Scientist: The target is a gp53-like domain-containing protein from Klebsiella pneumoniae, possibly just one domain of it. Its sequence is: MIINGARRVLYIQWGGFTGTTDSSGSNGIYENSNITVTWPVAFPNAVFQVITGGSSDVSGVGQQEMAWSLAKTKTYGVFGFQCRTPNASMTGSYLVIGY

The starting design is a 93-residue minibinder: GIEFDFDPYEPDEAQLNARGAAEALELLYEAAGYVPTFRVKKKSDDLFFIFITLREKDDPDADPEYLLAILTFNKKTGGYVLMITDEPPNDDQ

Here is the predicted structure of the unmutated complex.
């Protein structure tokens, strides 16, 4: 593909991440915002975007379940998630696009 | 259409991701005004080649475009990377 005036490879990468919500929470919402994911392959030039979503594979955590991207670099991303259950095991998914 | 060199109805996890990648690319290229065809070839347990032929829907006499998408599984990270290049497919693959 031609990207920024040069012939480049487009990279689309995806995978999962897991973590556990905290025990104390805030206003009935429990979170973990310290999940680092190393990309399967480092992007040579830049990351365009990271898209994330939560997986509701843990019973009882669905309401207010959210996942988000906190940081993205050529080599890793940082993610967080939340739900209404303390100490809940949660799974997220990512899709990252770049070149 | 999509041709596989594995059983797409009973795929393992890696084959499922290769099928999903090809199906997603089919939807995207169809939305972009192409009639795409795909040949998905398993090269190893963690490597797939997706040979792509694109024909313009509105110009059937135009020469097709050939692309190669390479899907790899990274065992250390548990993630997938799809690399899309405009290099011609190798028919011997």
């Amino acid at each position: 593909m031609i990207i920024n005036g040069a012939r480049r490879v487009l990279y689309i990468q995806w995978g999962g991440f897991t973590g556990t919500t905290d025990s104390s929470g805030s206003n009935g919402i429990y979170e973990n915002s310290n999940i680092t994911v190393t990309w399967p392959v480092a992007f040579p030039n830049a990351v365009f975007q990271v898209i994330t979503g939560g997986s509701s594979d843990v019973s009882g955590v669905g309401q207010q379940e959210m996942a988000w991207s906190l940081a993205k670099t050529k080599t890793y991303g940082v993610f967080g998630f939340q739900c209404r259950t303390p100490n809940a095991s949660m799974t997220g998914s990512y899709l990252v696009i770049g070149y | 259409g999509i041709e596989f060199d594995f059983d797409p109805y009973e795929p393992d996890e890696a084959q499922l991701n290769a099928r999903g990648a090809a199906e997603a690319l089919e939807l995207l290229y169809e939305a972009a005004g192409y009639v795409p065809t795909f040949r998905v070839k398993k090269k190893s347990d963690d490597l797939f080649f997706i040979f792509i032929t694109l024909r313009e829907k509105d110009d059937p006499d135009a020469d097709p475009e050939y692309l190669l998408a390479i899907l790899t599984f990274n065992k250390k990270t548990g993630g997938y990377v799809l690399m899309i290049t405009d290099e011609p497919p190798n028919d011997d693959q």

Where does it sit?

Colleague: All structures and binding effects here are computed, not measured. The binder's fifth strand pairs with a target strand, through backbone hydrogen bonds from binder Tyr80, Leu82 and Ile84 to target Trp14, Ile12 and Leu10. Side chains pack around this pairing, and binder Asp86 forms a salt bridge with target Arg7.

Scientist: Binder Gly79, in that fifth strand, only grazes target Trp14, Gly15, Pro40 and Tyr94. What does Gly79→Ile do?

Colleague: Predicted affinity falls sharply, and the binder has no reliable placement. A side chain that branches so near the backbone may fit poorly here.

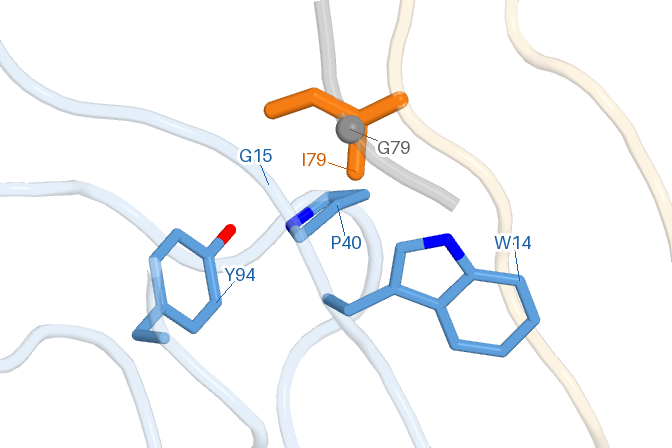
Gly79→Ile, with the old residue in gray, the new one in orange, and target Trp14, Gly15, Pro40 and Tyr94 in blue. Throughout, dashed lines are the polar contacts of just the one model drawn; the discussion ignores those that don't recur across predictions.

Scientist: And Gly79→Gln, at the same lightly touching glycine?

Colleague: This variant is predicted to bind more tightly and becomes the best design so far. Gln79 rests against target Pro40 and hydrogen-bonds to Tyr94 and the Thr38 backbone. Binder Ile84 gains contact with target Met1, while binder Asn74 and Thr77 lose theirs with Pro40. Glutamine's flexible amide probably helps by reaching polar partners that glycine cannot.

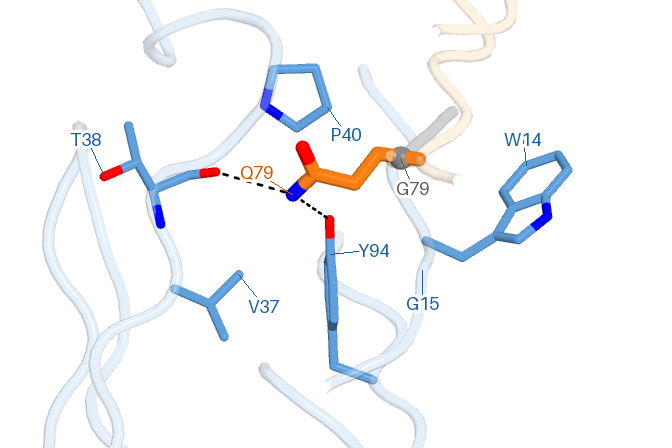
Gly79→Gln beside target Trp14, Thr38, Pro40 and Tyr94.

Scientist: Binder Asn17, in the first helix, hydrogen-bonds to target Trp14. What about Asn17→Gln?

Colleague: The modelled interaction gets weaker. The hydrogen bond persists, so the contacts don't explain the loss.

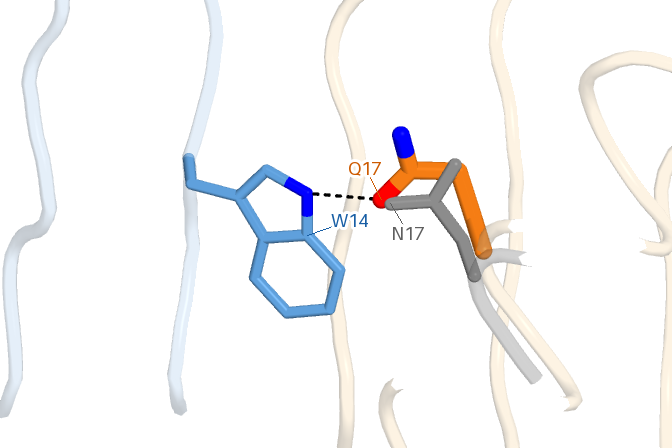
Asn17→Gln beside target Trp14.

Scientist: Binder Gln79 touches target Thr38, Pro40 and Tyr94. How does Gln79→Trp fare?

Colleague: It is expected to reduce affinity greatly, and no dependable bound structure emerges. Like isoleucine, tryptophan is bulky and lacks the amide, which suggests that this spot prefers a slender polar group.

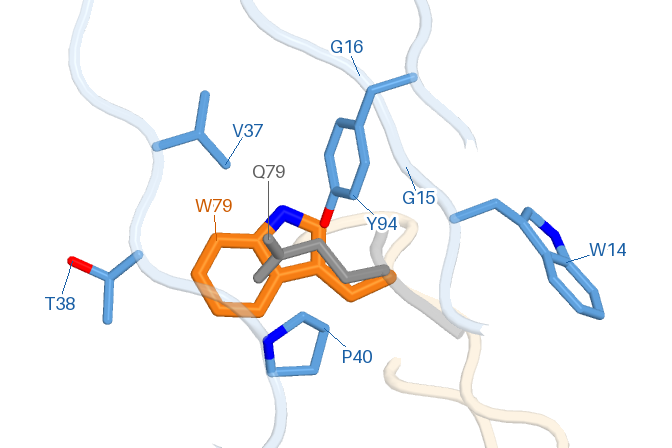
Gln79→Trp near target Trp14, Thr38, Pro40 and Tyr94.

Scientist: Binder Ala14, in the first helix, and Asp58, in a loop, have no lasting contact with the target. What happens with Ala14→Val/Asp58→Ser?

Colleague: Predicted affinity rises, and both substitutions join Gln79 in the best design so far. Neither new residue steadily touches the target, so the contacts offer no explanation, and neither can be credited alone.

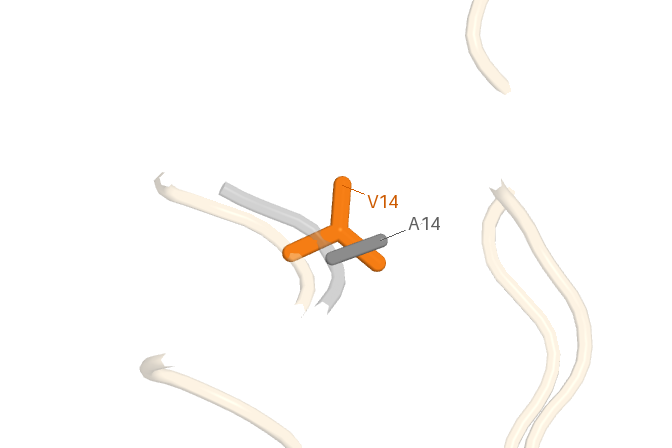
Ala14→Val, with no target residue near enough to draw.

Scientist: Consider Ala21→Thr/Gly78→Ala/Ile84→Ala/Asp86→Leu. Binder Ala21, in the first helix, brushes target Trp14, and Gly78, in the pairing strand, brushes Trp14 and Gly15. Binder Ile84 lies against target Met1 and Leu10, and Asp86 pairs with target Arg7.

Colleague: The variant is predicted to bind far more weakly, with its position uncertain. Losing isoleucine's nonpolar bulk and aspartate's charge could both matter, but their effects aren't separated.

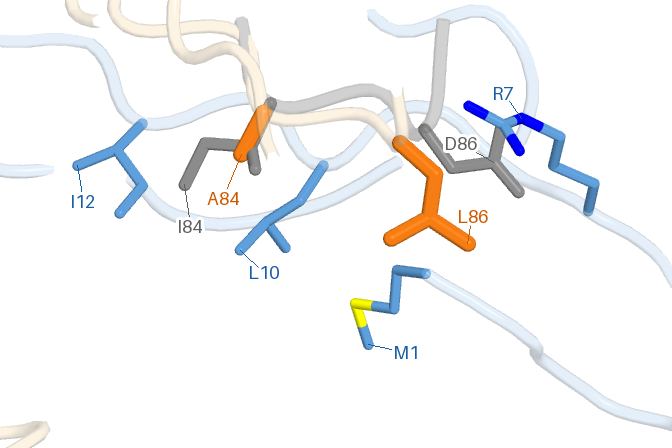
Ile84→Ala/Asp86→Leu with target Met1, Arg7, Leu10 and Ile12.

Scientist: What of Ala21→Trp/Val81→Met/Leu82→Val/Met83→Val? Binder Ala21 skims target Trp14. Along the binder's strand, Val81 meets target Gln13, Pro40 and Val41, Leu82 meets target Ile12 and Trp14, and Met83 meets target Val9 and Tyr11.

Colleague: The modelled interaction gets much weaker, and the complex has no trustworthy arrangement. Reshaping three consecutive packing residues may spoil the fit, though the large ring at position 21 could also interfere.

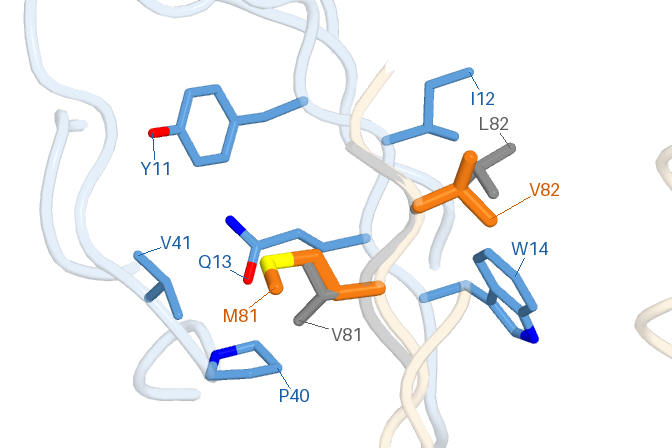
Val81→Met/Leu82→Val with target Ile12, Gln13, Trp14, Pro40 and Val41.

Scientist: And Val81→Asn/Leu82→Gln, replacing two of those same packing residues?

Colleague: Predicted affinity falls steeply, again without a reliable placement. Polar amides are probably poor partners for the largely nonpolar surface of target Ile12, Trp14, Pro40 and Val41.

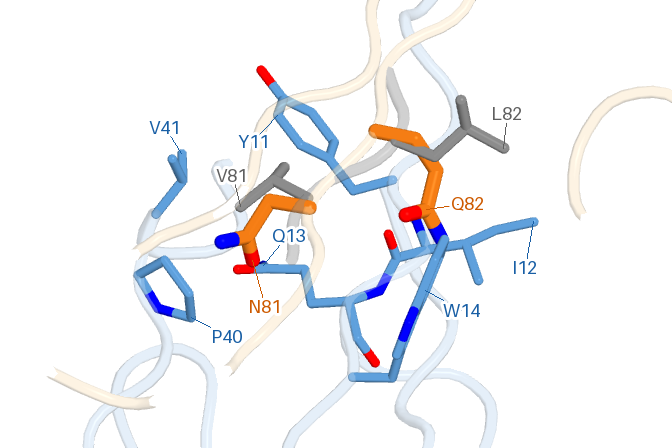
Val81→Asn/Leu82→Gln laid onto the earlier design's pose, with target Ile12, Gln13, Trp14, Pro40 and Val41.

Scientist: Binder Leu82 nestles against target Ile12 and Trp14. What does Leu82→Phe do alone?

Colleague: It is predicted to bind much more weakly. Phenylalanine touches the same residues and keeps the backbone hydrogen bond, so no lost contact accounts for this. Its rigid ring may simply fit less well than leucine.

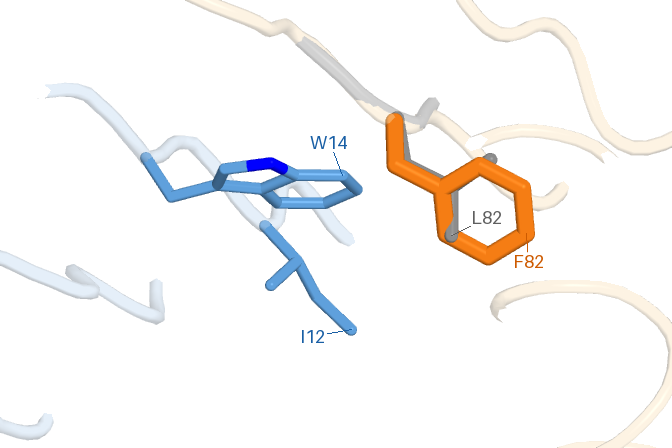
Leu82→Phe beside target Ile12 and Trp14.

Scientist: Take Gly78→Leu/Gln79→Asn/Tyr80→Trp/Met83→Lys. Binder Gly78 grazes target Trp14 and Gly15, Gln79 bonds to target Thr38 and Tyr94, Tyr80 leans on target Trp14, and Met83 covers target Val9 and Tyr11.

Colleague: Together they are expected to reduce affinity greatly. Leu78 grazes only Gly15, while Trp80 and Lys83 keep their predecessors' partners. Asn79 retains Pro40 and Tyr94 but loses Thr38, perhaps because it is shorter. That loss could contribute, as could lysine's charge on a nonpolar patch.

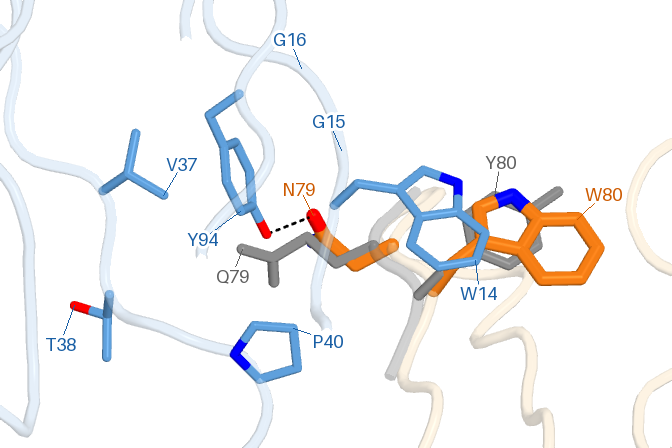
Gln79→Asn/Tyr80→Trp with target Trp14, Thr38, Pro40 and Tyr94.

Scientist: How about Leu82→Trp, where the leucine contacts target Ile12 and Trp14?

Colleague: Predicted affinity falls a long way, and the binder can't be placed with confidence. Alongside phenylalanine, this suggests that being hydrophobic isn't enough here, and that size and shape matter too.

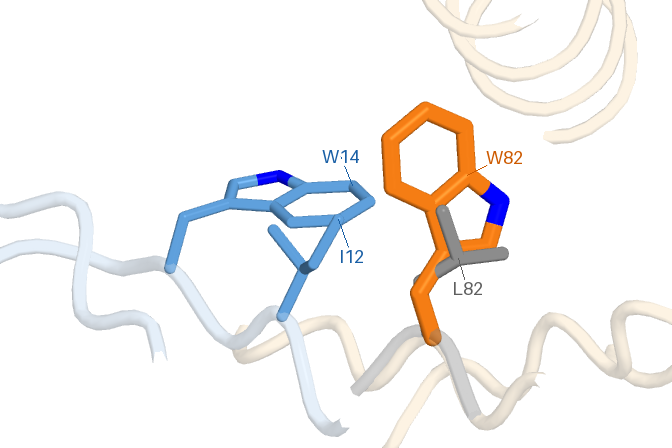
Leu82→Trp beside target Ile12 and Trp14.

Scientist: What about Tyr29→Phe/Lys41→Arg/Thr85→Lys/Glu87→Ser? Binder Thr85, in the pairing strand, lightly touches target Val9. The others, in the binder's first helix, second strand and a loop, make no steady target contact.

Colleague: The modelled interaction gets stronger, and all four are carried into the best design so far. Lys85 brushes target Met1 and Val9, and the rest still lack steady contacts. So small a difference doesn't explain the gain or single out a substitution.

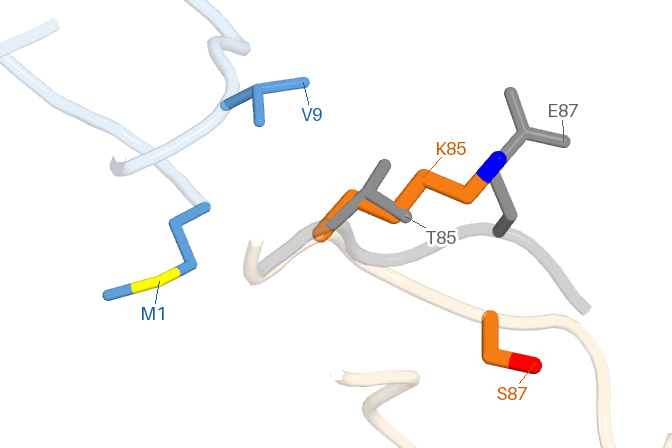
Thr85→Lys/Glu87→Ser near target Met1 and Val9.

Scientist: In this design, binder Asn17 bonds to target Trp14, and Leu71, in the fourth strand, rests on it. Binder Ile84 meets target Met1 and Leu10, while Asp86 engages target Arg7 and the Met1 backbone. What does Asn17→Ala/Leu71→Phe/Ile84→Glu/Asp86→His do?

Colleague: It is predicted to bind far more weakly, with no dependable pose. Plausible causes include removing the amide at 17, putting a charge at nonpolar 84, and losing the negative charge at 86.

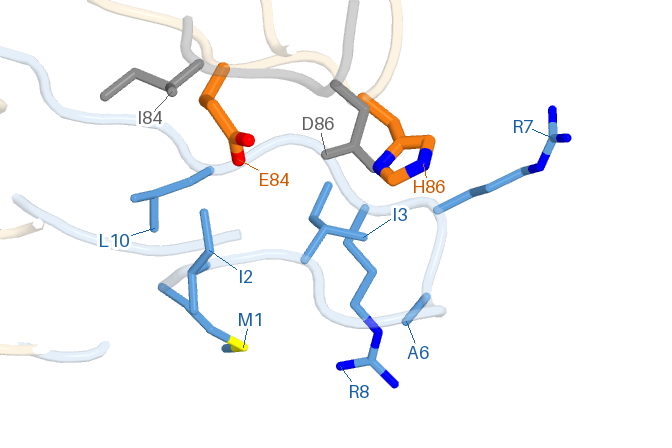
Ile84→Glu/Asp86→His with target Met1, Arg7 and Leu10.

Scientist: And Gly78→Phe/Met83→Leu/Ile84→Met/Asp86→Met? In order, the old residues graze target Trp14 and Gly15, cover Val9 and Tyr11, meet Met1 and Leu10, and bond to Met1 and Arg7.

Colleague: Predicted affinity falls heavily, and the bound arrangement is uncertain. Methionine cannot replace the salt bridge, and a ring at 78 may crowd the strand, but neither effect is isolated.

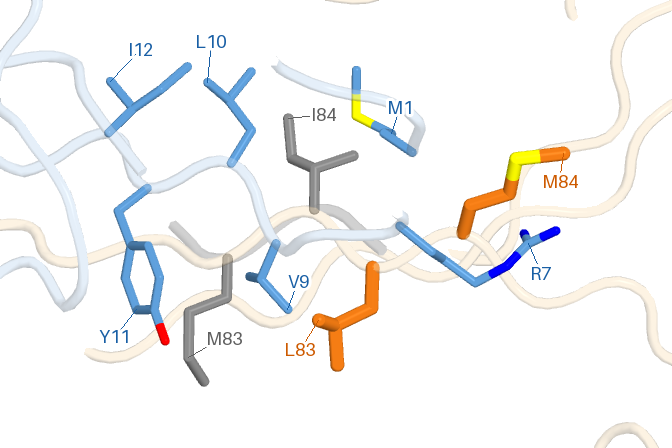
Met83→Leu/Ile84→Met laid onto the earlier design's pose, with target Met1, Val9, Leu10 and Tyr11.

Scientist: Binder Asp45 sits in a loop without lasting target contact. What comes of Asp45→Ala?

Colleague: Predicted affinity is essentially unchanged, and the substitution isn't kept. Alanine makes no steady contact either, which probably explains the indifference.

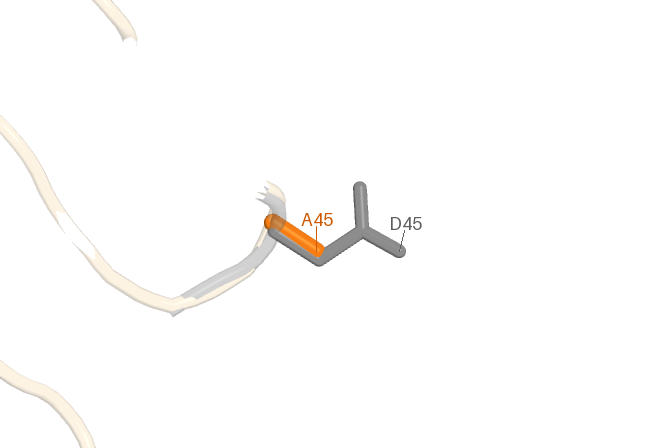
Asp45→Ala, with no target residue near enough to draw.

Scientist: Binder Leu82 still lies against target Ile12 and Trp14. What does Leu82→Phe do in the best design so far, which now includes Lys85?

Colleague: The modelled interaction again gets much weaker. Phe82 keeps leucine's contacts, and binder Lys85 settles against target Val9, so the contacts don't reveal the cause. The same result in two backgrounds points to the ring itself.

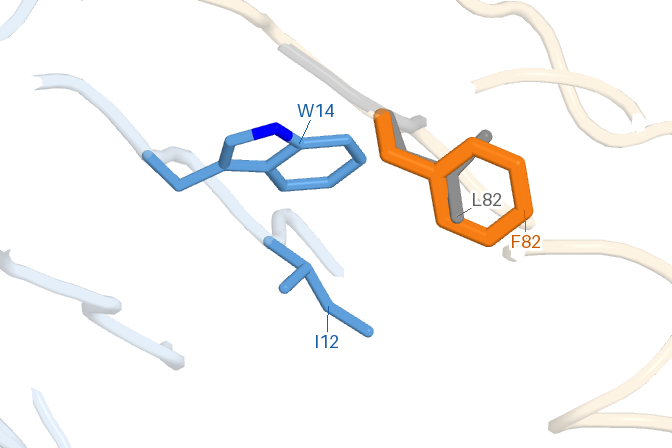
Leu82→Phe with target Ile12 and Trp14.

Scientist: What about Met83→Tyr/Asp86→Leu? Binder Met83 covers target Val9 and Tyr11, and Asp86 bonds to target Met1 and Arg7.

Colleague: The pair is expected to reduce affinity sharply. Tyr83 keeps the same partners, and Leu86 lies against target Met1, Ile2 and Arg7, but the salt bridge and hydrogen bond are gone. Nonpolar contact may not compensate for them, although tyrosine could share the blame.

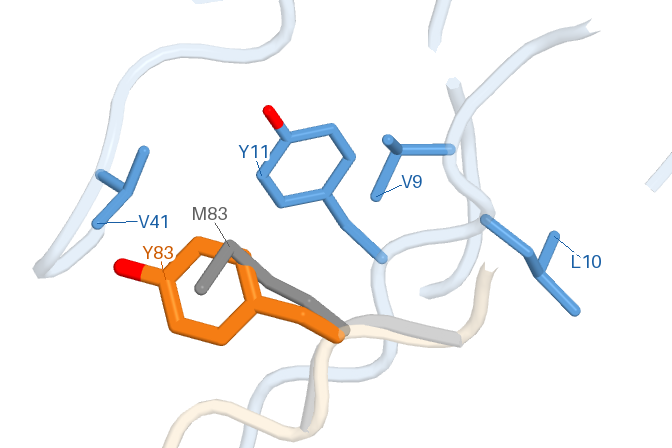
Met83→Tyr with target Val9, Leu10, Tyr11 and Val41.

Scientist: Which design comes out best overall?

Colleague: The one carrying Ala14→Val/Tyr29→Phe/Lys41→Arg/Asp58→Ser/Gly79→Gln/Thr85→Lys/Glu87→Ser. It is predicted to bind far more tightly than the start, with a confidently modelled interface. Its sequence is: GIEFDFDPYEPDEVQLNARGAAEALELLFEAAGYVPTFRVRKKSDDLFFIFITLREKSDPDADPEYLLAILTFNKKTGQYVLMIKDSPPNDDQ

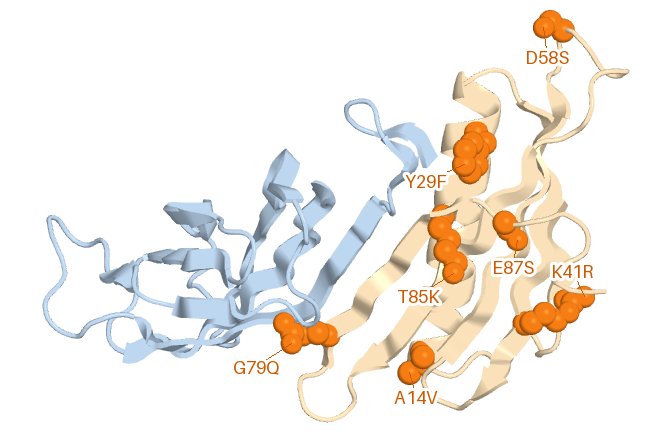
The final complex, with the target in pale blue, the binder in pale orange, and side chains that differ from the start as orange spheres.

Scientist: So what does this target want from a binder?

Colleague: The predictions favor a strand whose Tyr80, Leu82 and Ile84 pair with the backbone of target Trp14, Ile12 and Leu10, with binder Asn17 and Leu71 also meeting Trp14. Single substitutions give the clearest preferences: glutamine at 79 to reach target Thr38 and Tyr94, leucine at 82, and asparagine over glutamine at 17. Combined substitutions suggest, less firmly, keeping nonpolar Val81, Met83 and Ile84, a small residue at 78, and aspartate at 86 opposite target Arg7.

The predictions disfavor bulky hydrophobic residues at 79, aromatic rings at 82 and, more tentatively, polar or charged replacements for the strand's packing residues. Apart from Gln79, the predicted gains come from grouped changes outside the main contacts, which leave that core intact.